The surface this binder covers on its target, the large ribosomal subunit protein uL23 from Katanobacteria, is a stretch of exposed β-strands with adjoining loops and helix, where hydrophobic side chains lie among many lysines and arginines. The binder is a 76-residue miniprotein with one strand and two helices.

Target sequence: MPKLTKSIYNLITTEKTTRIKDGQNKYTFLTNRSLSVAKAKKEIEEAFKVDVENVHAIIMPGRKKRIGRTNNYTRLPASKKVVVKLKAGQKIDIAKKVPTASEKKEDAKND

Starting binder: SDEDDEEVRFIVVSNNPRILRKIREPVDEINDEIEREVDEIIKEKGPEEARREIERVINEKMDELVDIIWEAEDAQ

Structure prediction before any mutation:
Amino acid sequence: MPKLTKSIYNLITTEKTTRIKDGQNKYTFLTNRSLSVAKAKKEIEEAFKVDVENVHAIIMPGRKKRIGRTNNYTRLPASKKVVVKLKAGQKIDIAKKVPTASEKKEDAKND
Amino acid sequence: SDEDDEEVRFIVVSNNPRILRKIREPVDEINDEIEREVDEIIKEKGPEEARREIERVINEKMDELVDIIWEAEDAQ
Repeated sequence: MPKLTKSIYNLITTEKTTRIKDGQNKYTFLTNRSLSVAKAKKEIEEAFKVDVENVHAIIMPGRKKRIGRTNNYTRLPASKKVVVKLKAGQKIDIAKKVPTASEKKEDAKND
Repeated sequence: SDEDDEEVRFIVVSNNPRILRKIREPVDEINDEIEREVDEIIKEKGPEEARREIERVINEKMDELVDIIWEAEDAQ
């Protein structure tokens, strides 16, 4: 899978996850299932040069369920989303996922 | 027995205990709903259709949980 960080796979960019009215400081990420909220905070702050106020994780563990009586099992999908709120006025550039000259612009301003 | 069957429940963790407390009841309600809906799907559908429908329900409920979290943050 393509990755934004070591453990964060994708920024989810639906209309709900990008709150235009609120200055776009709330984001949702699809992440590695083992990523703790403490590590998620650190990885996001380091990768995007932002300050994270709140981090929440919603986890659906993979569950094994029997369907029918004939040993038909299904594994319910495992998934994890990490929901973040940034410090007011900060945002993550969701339009740029190319790790080239665009990264240099970002680095020059945050440090 | 009942303990042999794995419950279908979301786990919500947070670095903000005040938000976590605010969302406890709505999260419990979502978890009761998904457990019931999954059990119904398993009884009504064949294996492949059940898997697809359960995945749809899980994704739908996860999006509801995101909204619940954001509403709790907006009320801070």

None of these binders was made or tested; all structures and binding effects are predictions. Each step applies several mutations to the template, the best design so far, so its outcome belongs to the whole set.

Does S14Q/A50V/E73K make this binder stickier to the target? No, it is predicted to be far less sticky. In the template, binder Ser14 hydrogen-bonds to target His56, and binder Glu73 to target Asn54 and His56, while binder Ala50 only grazes the target. The variant has no reliable bound structure, but a lysine at position 73 would plausibly be repelled by target Lys85.

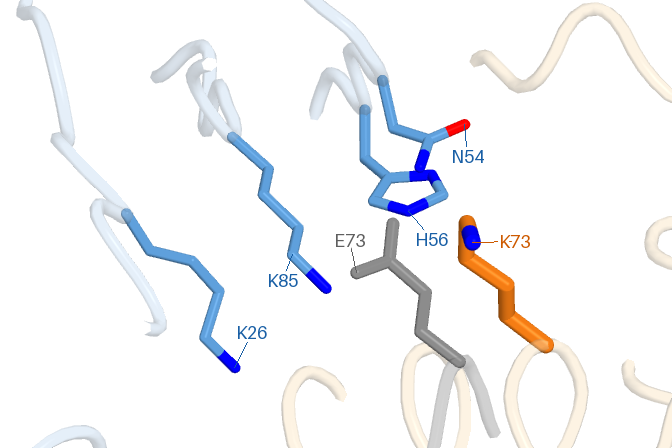
E73K near target Lys26, Asn54, His56 and Lys85, with the old side chain gray, the new one orange and the target's residues blue. Only one of the repeated predictions is pictured each time, with dashes for its possible hydrogen bonds; the text follows the consensus of the predictions, so the two can differ.

What happens to binding when the binder carries N15I/I54V/W70Q? It probably deteriorates sharply. Binder Asn15 originally pairs with target Val55, binder Ile54 touches target Leu76, and binder Trp70 covers target Thr17, Arg19, Lys26 and Val83. The variant cannot be placed with confidence; trading a broad aromatic ring for a flexible polar chain may be part of the cost.

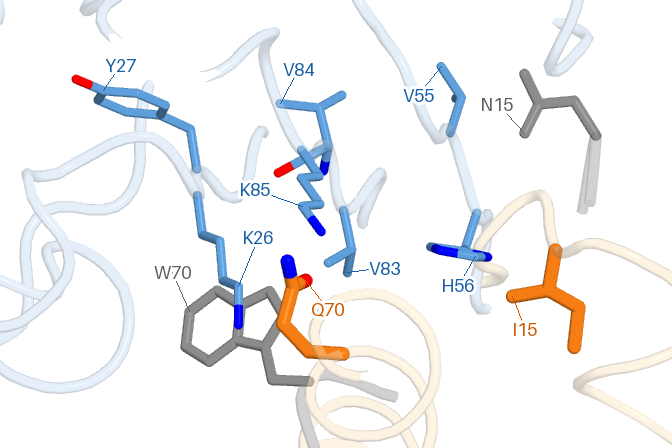
W70Q and N15I laid onto the template's pose, near target Lys26, Val55 and Val83.

Tighter or looser binding after V12F/D67Y/W70Y? Tighter, by prediction, and this variant becomes the template. Binder Val12 and Asp67 scarcely reach the target, whereas Phe12 rests on target His56 and Tyr67 on target Lys16 and Ile20. Binder Tyr70 keeps much of tryptophan's packing and adds hydrogen bonds to target Thr28 and the Tyr27 backbone. The rings likely bury more surface, with tyrosine's hydroxyl suiting the polar groups beside it.

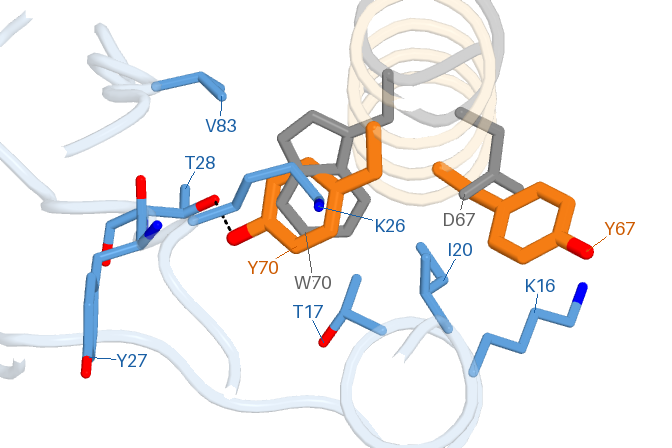
W70Y and D67Y among target Lys16, Ile20, Tyr27 and Thr28.

Does the I11L/V13T/E55M variant bind less or more avidly than the template? More avidly, as modelled, and these mutations are also carried forward. Binder Leu11 and Thr13 preserve the backbone pairing with target Ile59 and Ala57, though position 13 loses touch with target Val37. Binder Met55 reaches target Leu76 as well as Pro77, a nonpolar patch that may suit it better than glutamate.

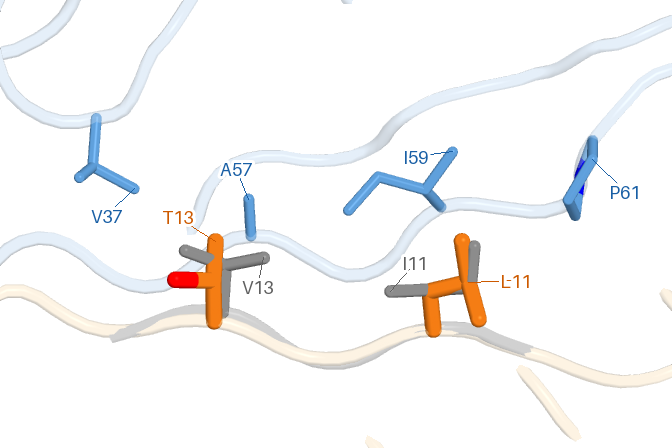
I11L and V13T beside target Val37, Ala57, Ile59 and Pro61.

Does the binder bind the target better with E7Y/F10R/E73F? No, predicted binding is much worse, with no dependable complex to inspect. In the template, the backbone of binder Glu7 bonds to target Arg63, and binder Phe10 lies on target Ile58 and Met60. Arginine would bring charge to that greasy patch, while phenylalanine cannot supply binder Glu73's hydrogen bonds or its salt bridge with target Lys85.

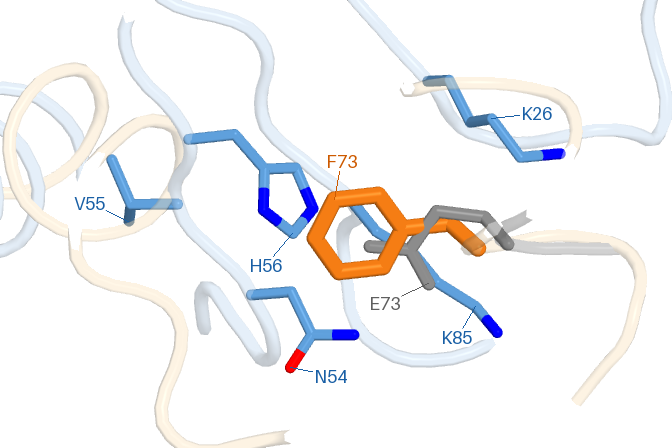
E73F laid onto the template's pose, near target Asn54, His56 and Lys85.

Does F10R/Y70L/E73L make this binder stickier? No, it is expected to be far less sticky. How the variant would sit is unclear. Arginine again replaces binder Phe10, and the leucines lack the polar groups through which binder Tyr70 bonds to target Thr28 and binder Glu73 to target Asn54 and His56.

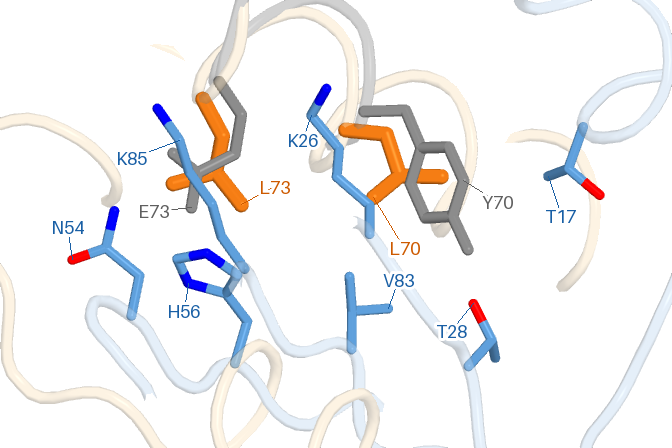
Y70L and E73L laid onto the template's pose, near target Thr28, Asn54 and His56.

What happens to binding with D5Y/F12Y/M62W? It probably deteriorates greatly. Binder Tyr12 gains a hydrogen bond to target His56, and binder Trp62 spreads onto target Ser79 and Lys80. However, replacing binder Asp5 removes its salt bridge with target Lys65 and its bond to the Arg66 backbone, losses that may outweigh those gains.

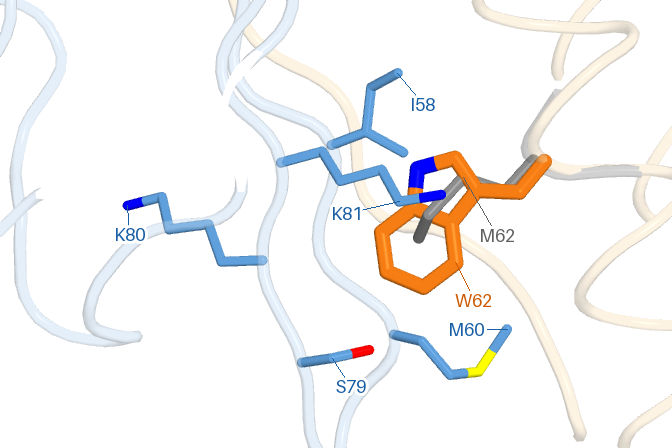
M62W beside target Ile58, Ser79, Lys80 and Lys81.

Tighter or looser binding after D4M/S14H/M62W? Much looser, by prediction. The template has binder Asp4 against target Tyr73, binder Ser14 bonded to target His56, and binder Met62 on target Ile58 and Lys81. Larger side chains at 14 and 62 might crowd the interface, though no trustworthy structure is available to show it.

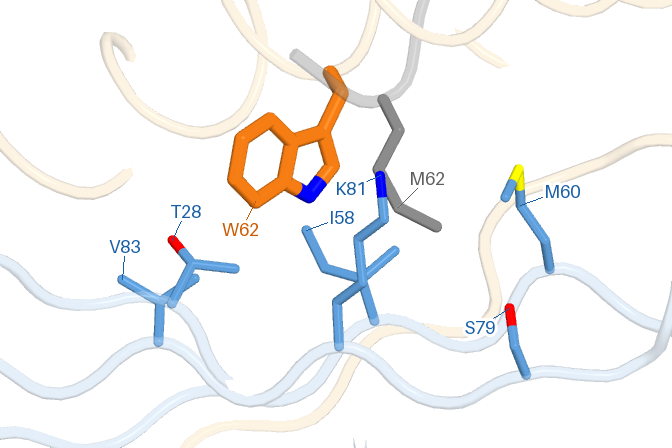
M62W near target Ile58, Met60, Lys81 and Val83.

Does the F12W/I42R/D74N variant bind less or more avidly than the template? Far less avidly, as computed. Binder Trp12 loses phenylalanine's contact with target His56, binder Arg42 leaves target Ile67, and binder Asn74 turns the salt bridge with target Lys26 into a hydrogen bond. Lost packing and added positive charge, facing a basic target, could both contribute.

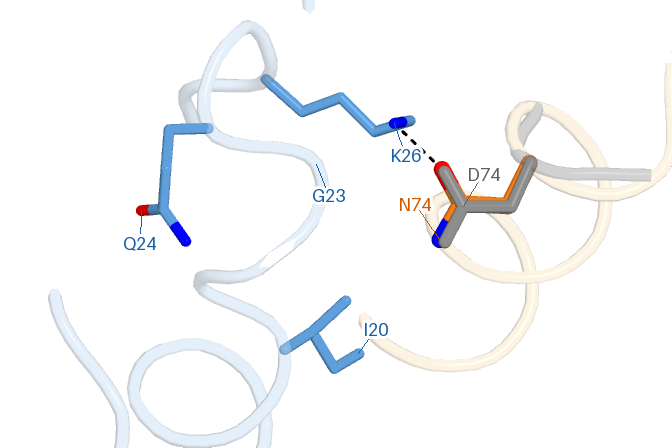
D74N near target Ile20, Gln24 and Lys26.

Does the binder bind better with F10L/L11R/R51M? No, predicted binding is about the same, and the template stays. Binder Leu10 still covers target Ile58 and Met60, suggesting that a ring is optional there. Binder Arg11 keeps the backbone pairing with target Ile59 despite the like charge of target Arg63. Binder Met51 trades a bond to the target's Arg75 backbone for contact with its Leu76.

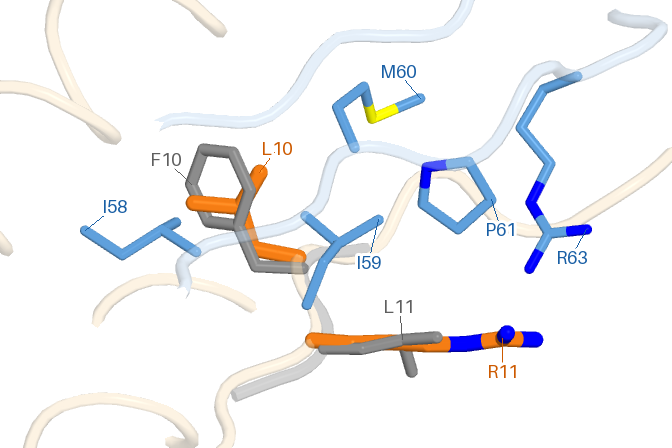
L11R and F10L beside target Ile58, Ile59, Met60 and Arg63.

Does I42V/M55S/D74N make this binder stickier? No, it is modelled as about equally sticky and is not kept. Binder Val42 holds on to target Ile67 and adds contacts with target Lys65 and Gly68, perhaps offsetting the packing that binder Ser55 gives up. Binder Asn74 again only hydrogen-bonds to target Lys26, so that salt bridge seems dispensable here.

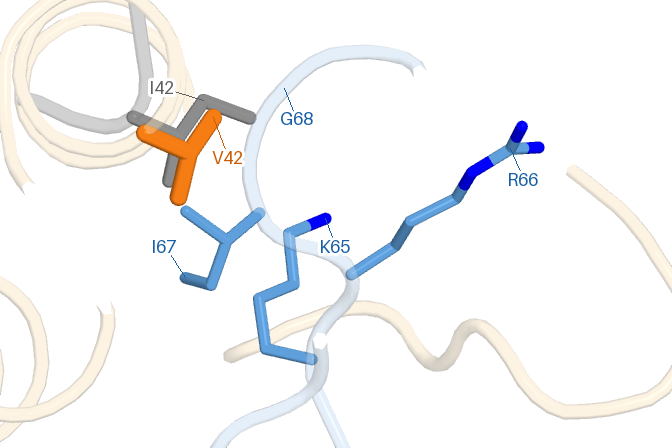
I42V beside target Lys65, Ile67 and Gly68.

What happens to binding when the binder carries I42A/I54K/D63Q? It probably falls steeply. Binder Ala42 no longer reaches target Ile67, binder Lys54 abandons target Leu76, and binder Gln63 still touches target Thr14 but loses the salt bridge with target Lys81. Both hydrophobic and electrostatic support appear to suffer.

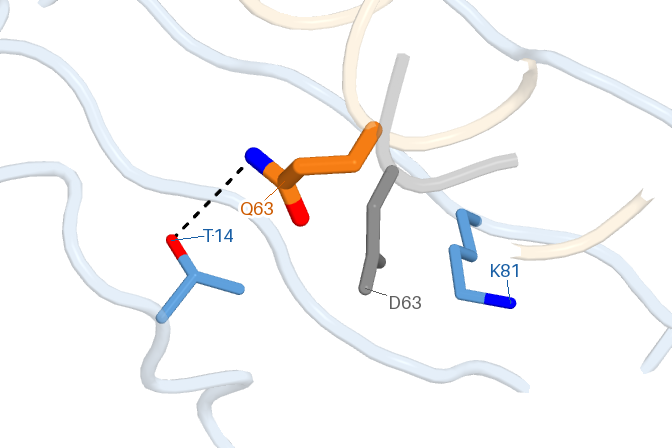
D63Q beside target Thr14 and Lys81.

Tighter or looser binding after E6V/R9N/Y67F? Much looser, as predicted. Binder positions 9 and 67 keep their contacts, but binder Val6 loses glutamate's hydrogen bonds to the backbone of target Lys64. The salt bridge from binder Asp5 to target Lys65 also disappears, suggesting that the binder's acidic N-terminal loop has loosened.

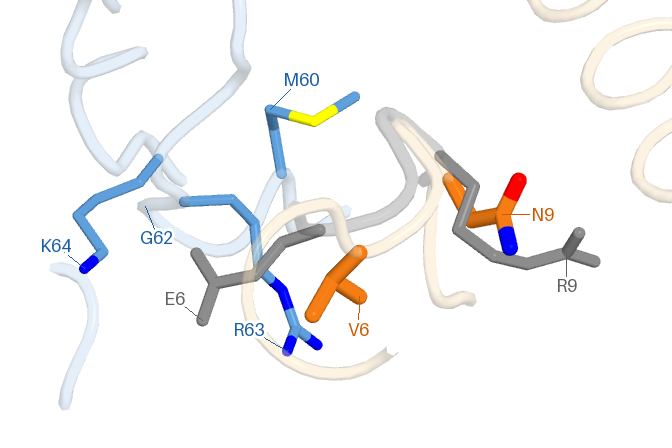
E6V and R9N near target Met60, Arg63 and Lys64.

Does the L11V/M62F/L65W variant bind less or more avidly than the template? Far less avidly, according to the prediction. The mutated positions keep their partners, and binder Phe62 even adds target Met60. Elsewhere, binder Asp63 and Glu73 lose their salt bridges. The local contacts do not explain the drop, although bulky rings over target Ile58 might shift the binder's second helix.

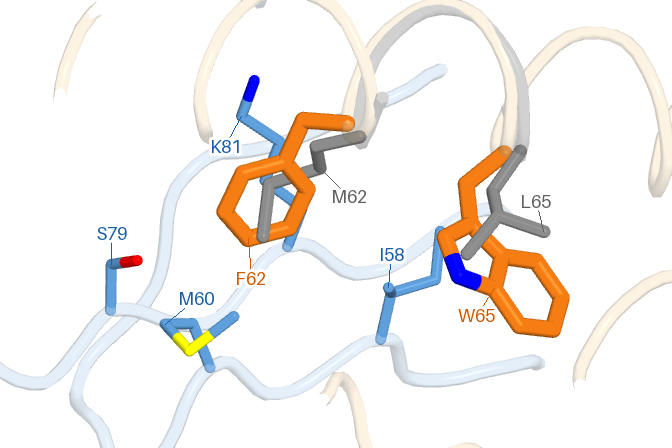
M62F and L65W beside target Ile58, Met60, Ser79 and Lys81.

Does the binder bind better with F10W/S14N/D63H? No, it is expected to bind much worse, and no convincing arrangement emerges. The mutations enlarge binder Phe10 over target Ile58 and Met60, enlarge binder Ser14 beside target His56, and remove the acid paired with target Lys81. Any of these could matter.

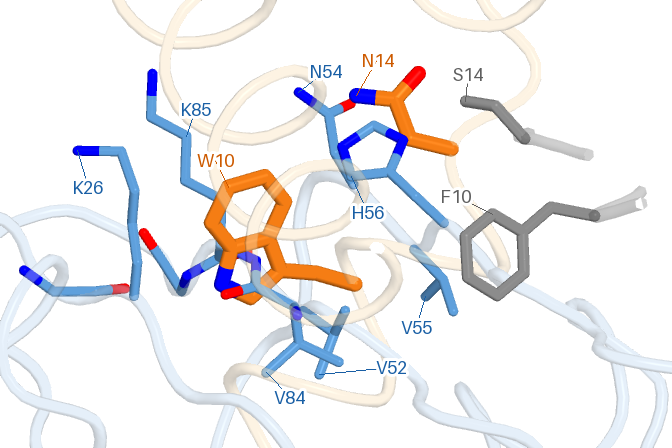
F10W and S14N laid onto the template's pose, with target Asn54, Val55 and His56.

Does F10L/N15Y/E64G make this binder stickier? No, it is predicted to be about equally sticky, leaving the template unchanged. Binder Leu10 again preserves the packing, and binder Glu64 has little contact to lose. Binder Tyr15 gives up target Asn54 and Val55 for target Val37, so asparagine's hydrogen bonds appear replaceable.

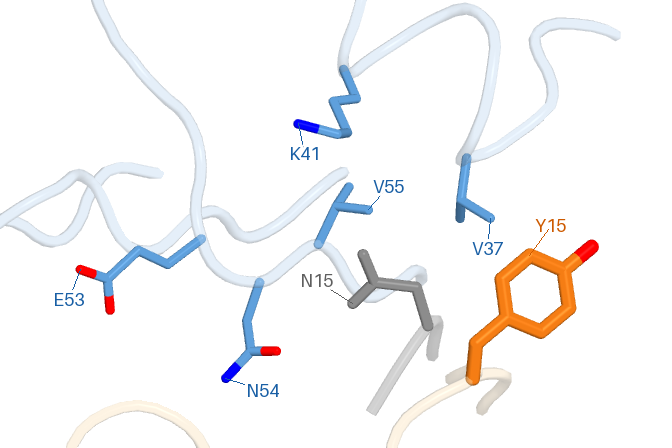
N15Y near target Val37, Asn54 and Val55.

What happens to binding with N15Q/P47S/I69T? It probably deteriorates. Binder Gln15 moves to target Val37, binder Ser47 loses target Asn72, and binder Thr69 loses target Ile58. Since tyrosine at 15 makes the same move without evident cost, the thinner packing at 47 and 69 is the likelier explanation.

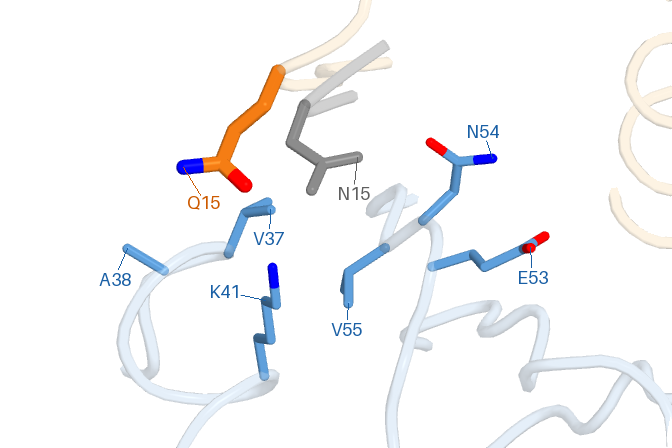
N15Q near target Val37, Lys41, Asn54 and Val55.

Tighter or looser binding after F12V/N15D/Y70W? Looser, as modelled. Binder Asp15 keeps asparagine's contacts, but binder Val12 falls short of target His56, and binder Trp70 lacks tyrosine's hydrogen bonds to target Thr28. This supports the value of the earlier mutations at 12 and 70 without separating them.

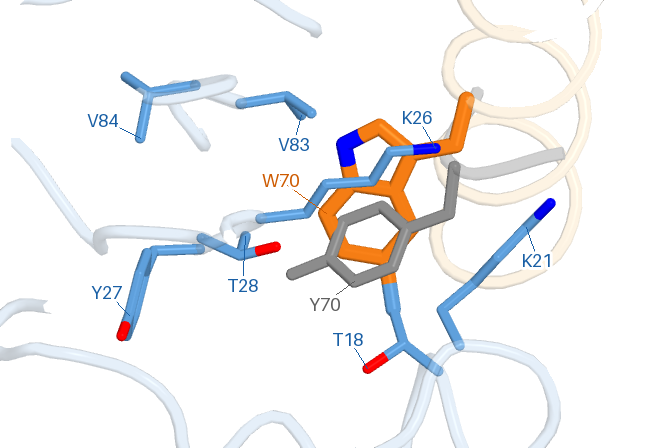
Y70W among target Lys21, Lys26, Tyr27, Thr28 and Val83.

Does the V38Y/I54T/E73F variant bind less or more avidly than the template? Far less avidly, by prediction. Binder Tyr38 gains target Thr74, and binder Thr54 still meets target Leu76. Binder Phe73 packs broadly but forfeits the hydrogen bonds to target Asn54 and His56 and the salt bridge with target Lys85, while the binder's N-terminal loop also loses bonds. Extra packing apparently cannot repay these polar losses.

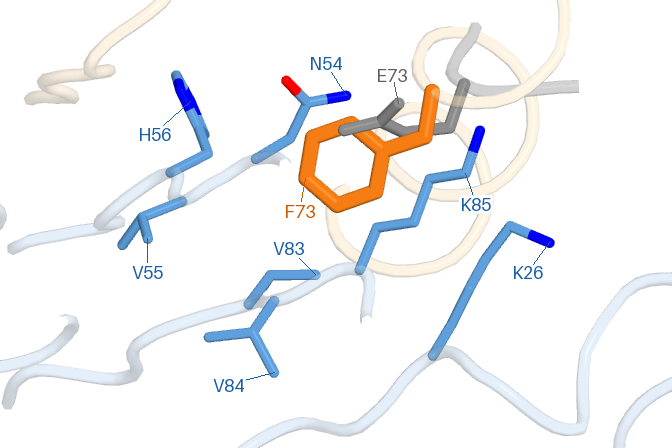
E73F among target Lys26, Asn54, His56 and Lys85.

The design with the best predicted binding overall is the starting binder with V12F/D67Y/W70Y and I11L/V13T/E55M.

Final binder: SDEDDEEVRFLFTSNNPRILRKIREPVDEINDEIEREVDEIIKEKGPEEARREIMRVINEKMDELVYIIYEAEDAQ

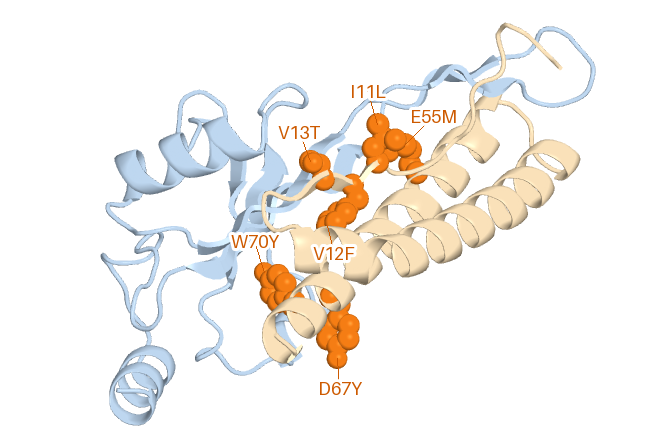
The final complex, with the target pale blue, the binder pale orange and the side chains that differ from the start as orange spheres.

The predictions favor a binder whose strand pairs with the target's backbone at Ala57 and Ile59, with Phe12 and a small Ser14 against target His56. They favor hydrophobic side chains of moderate size over target Ile58 and Met60: phenylalanine or leucine at binder position 10, with Met62, Leu65 and Ile69. Isoleucine or valine at binder position 42 suits target Ile67, and binder Ile54 suits target Leu76. Binder Tyr67 covers target Lys16 and Ile20, while binder Tyr70 combines packing with hydrogen bonds to target Thr28.

Around this core, they favor acids facing the basic target: binder Asp5 and Glu6 near target Lys64 to Arg66, binder Asp63 at target Lys81, and binder Glu73 at target Asn54, His56 and Lys85. Binder positions 11, 15, 51, 55, 64 and 74 tolerate at least some change. Although no mutation is assessed alone, the predictions argue against removing those acids, placing large rings at 62 or 65, enlarging Ser14, or putting positive charge at 10, 42 or 54.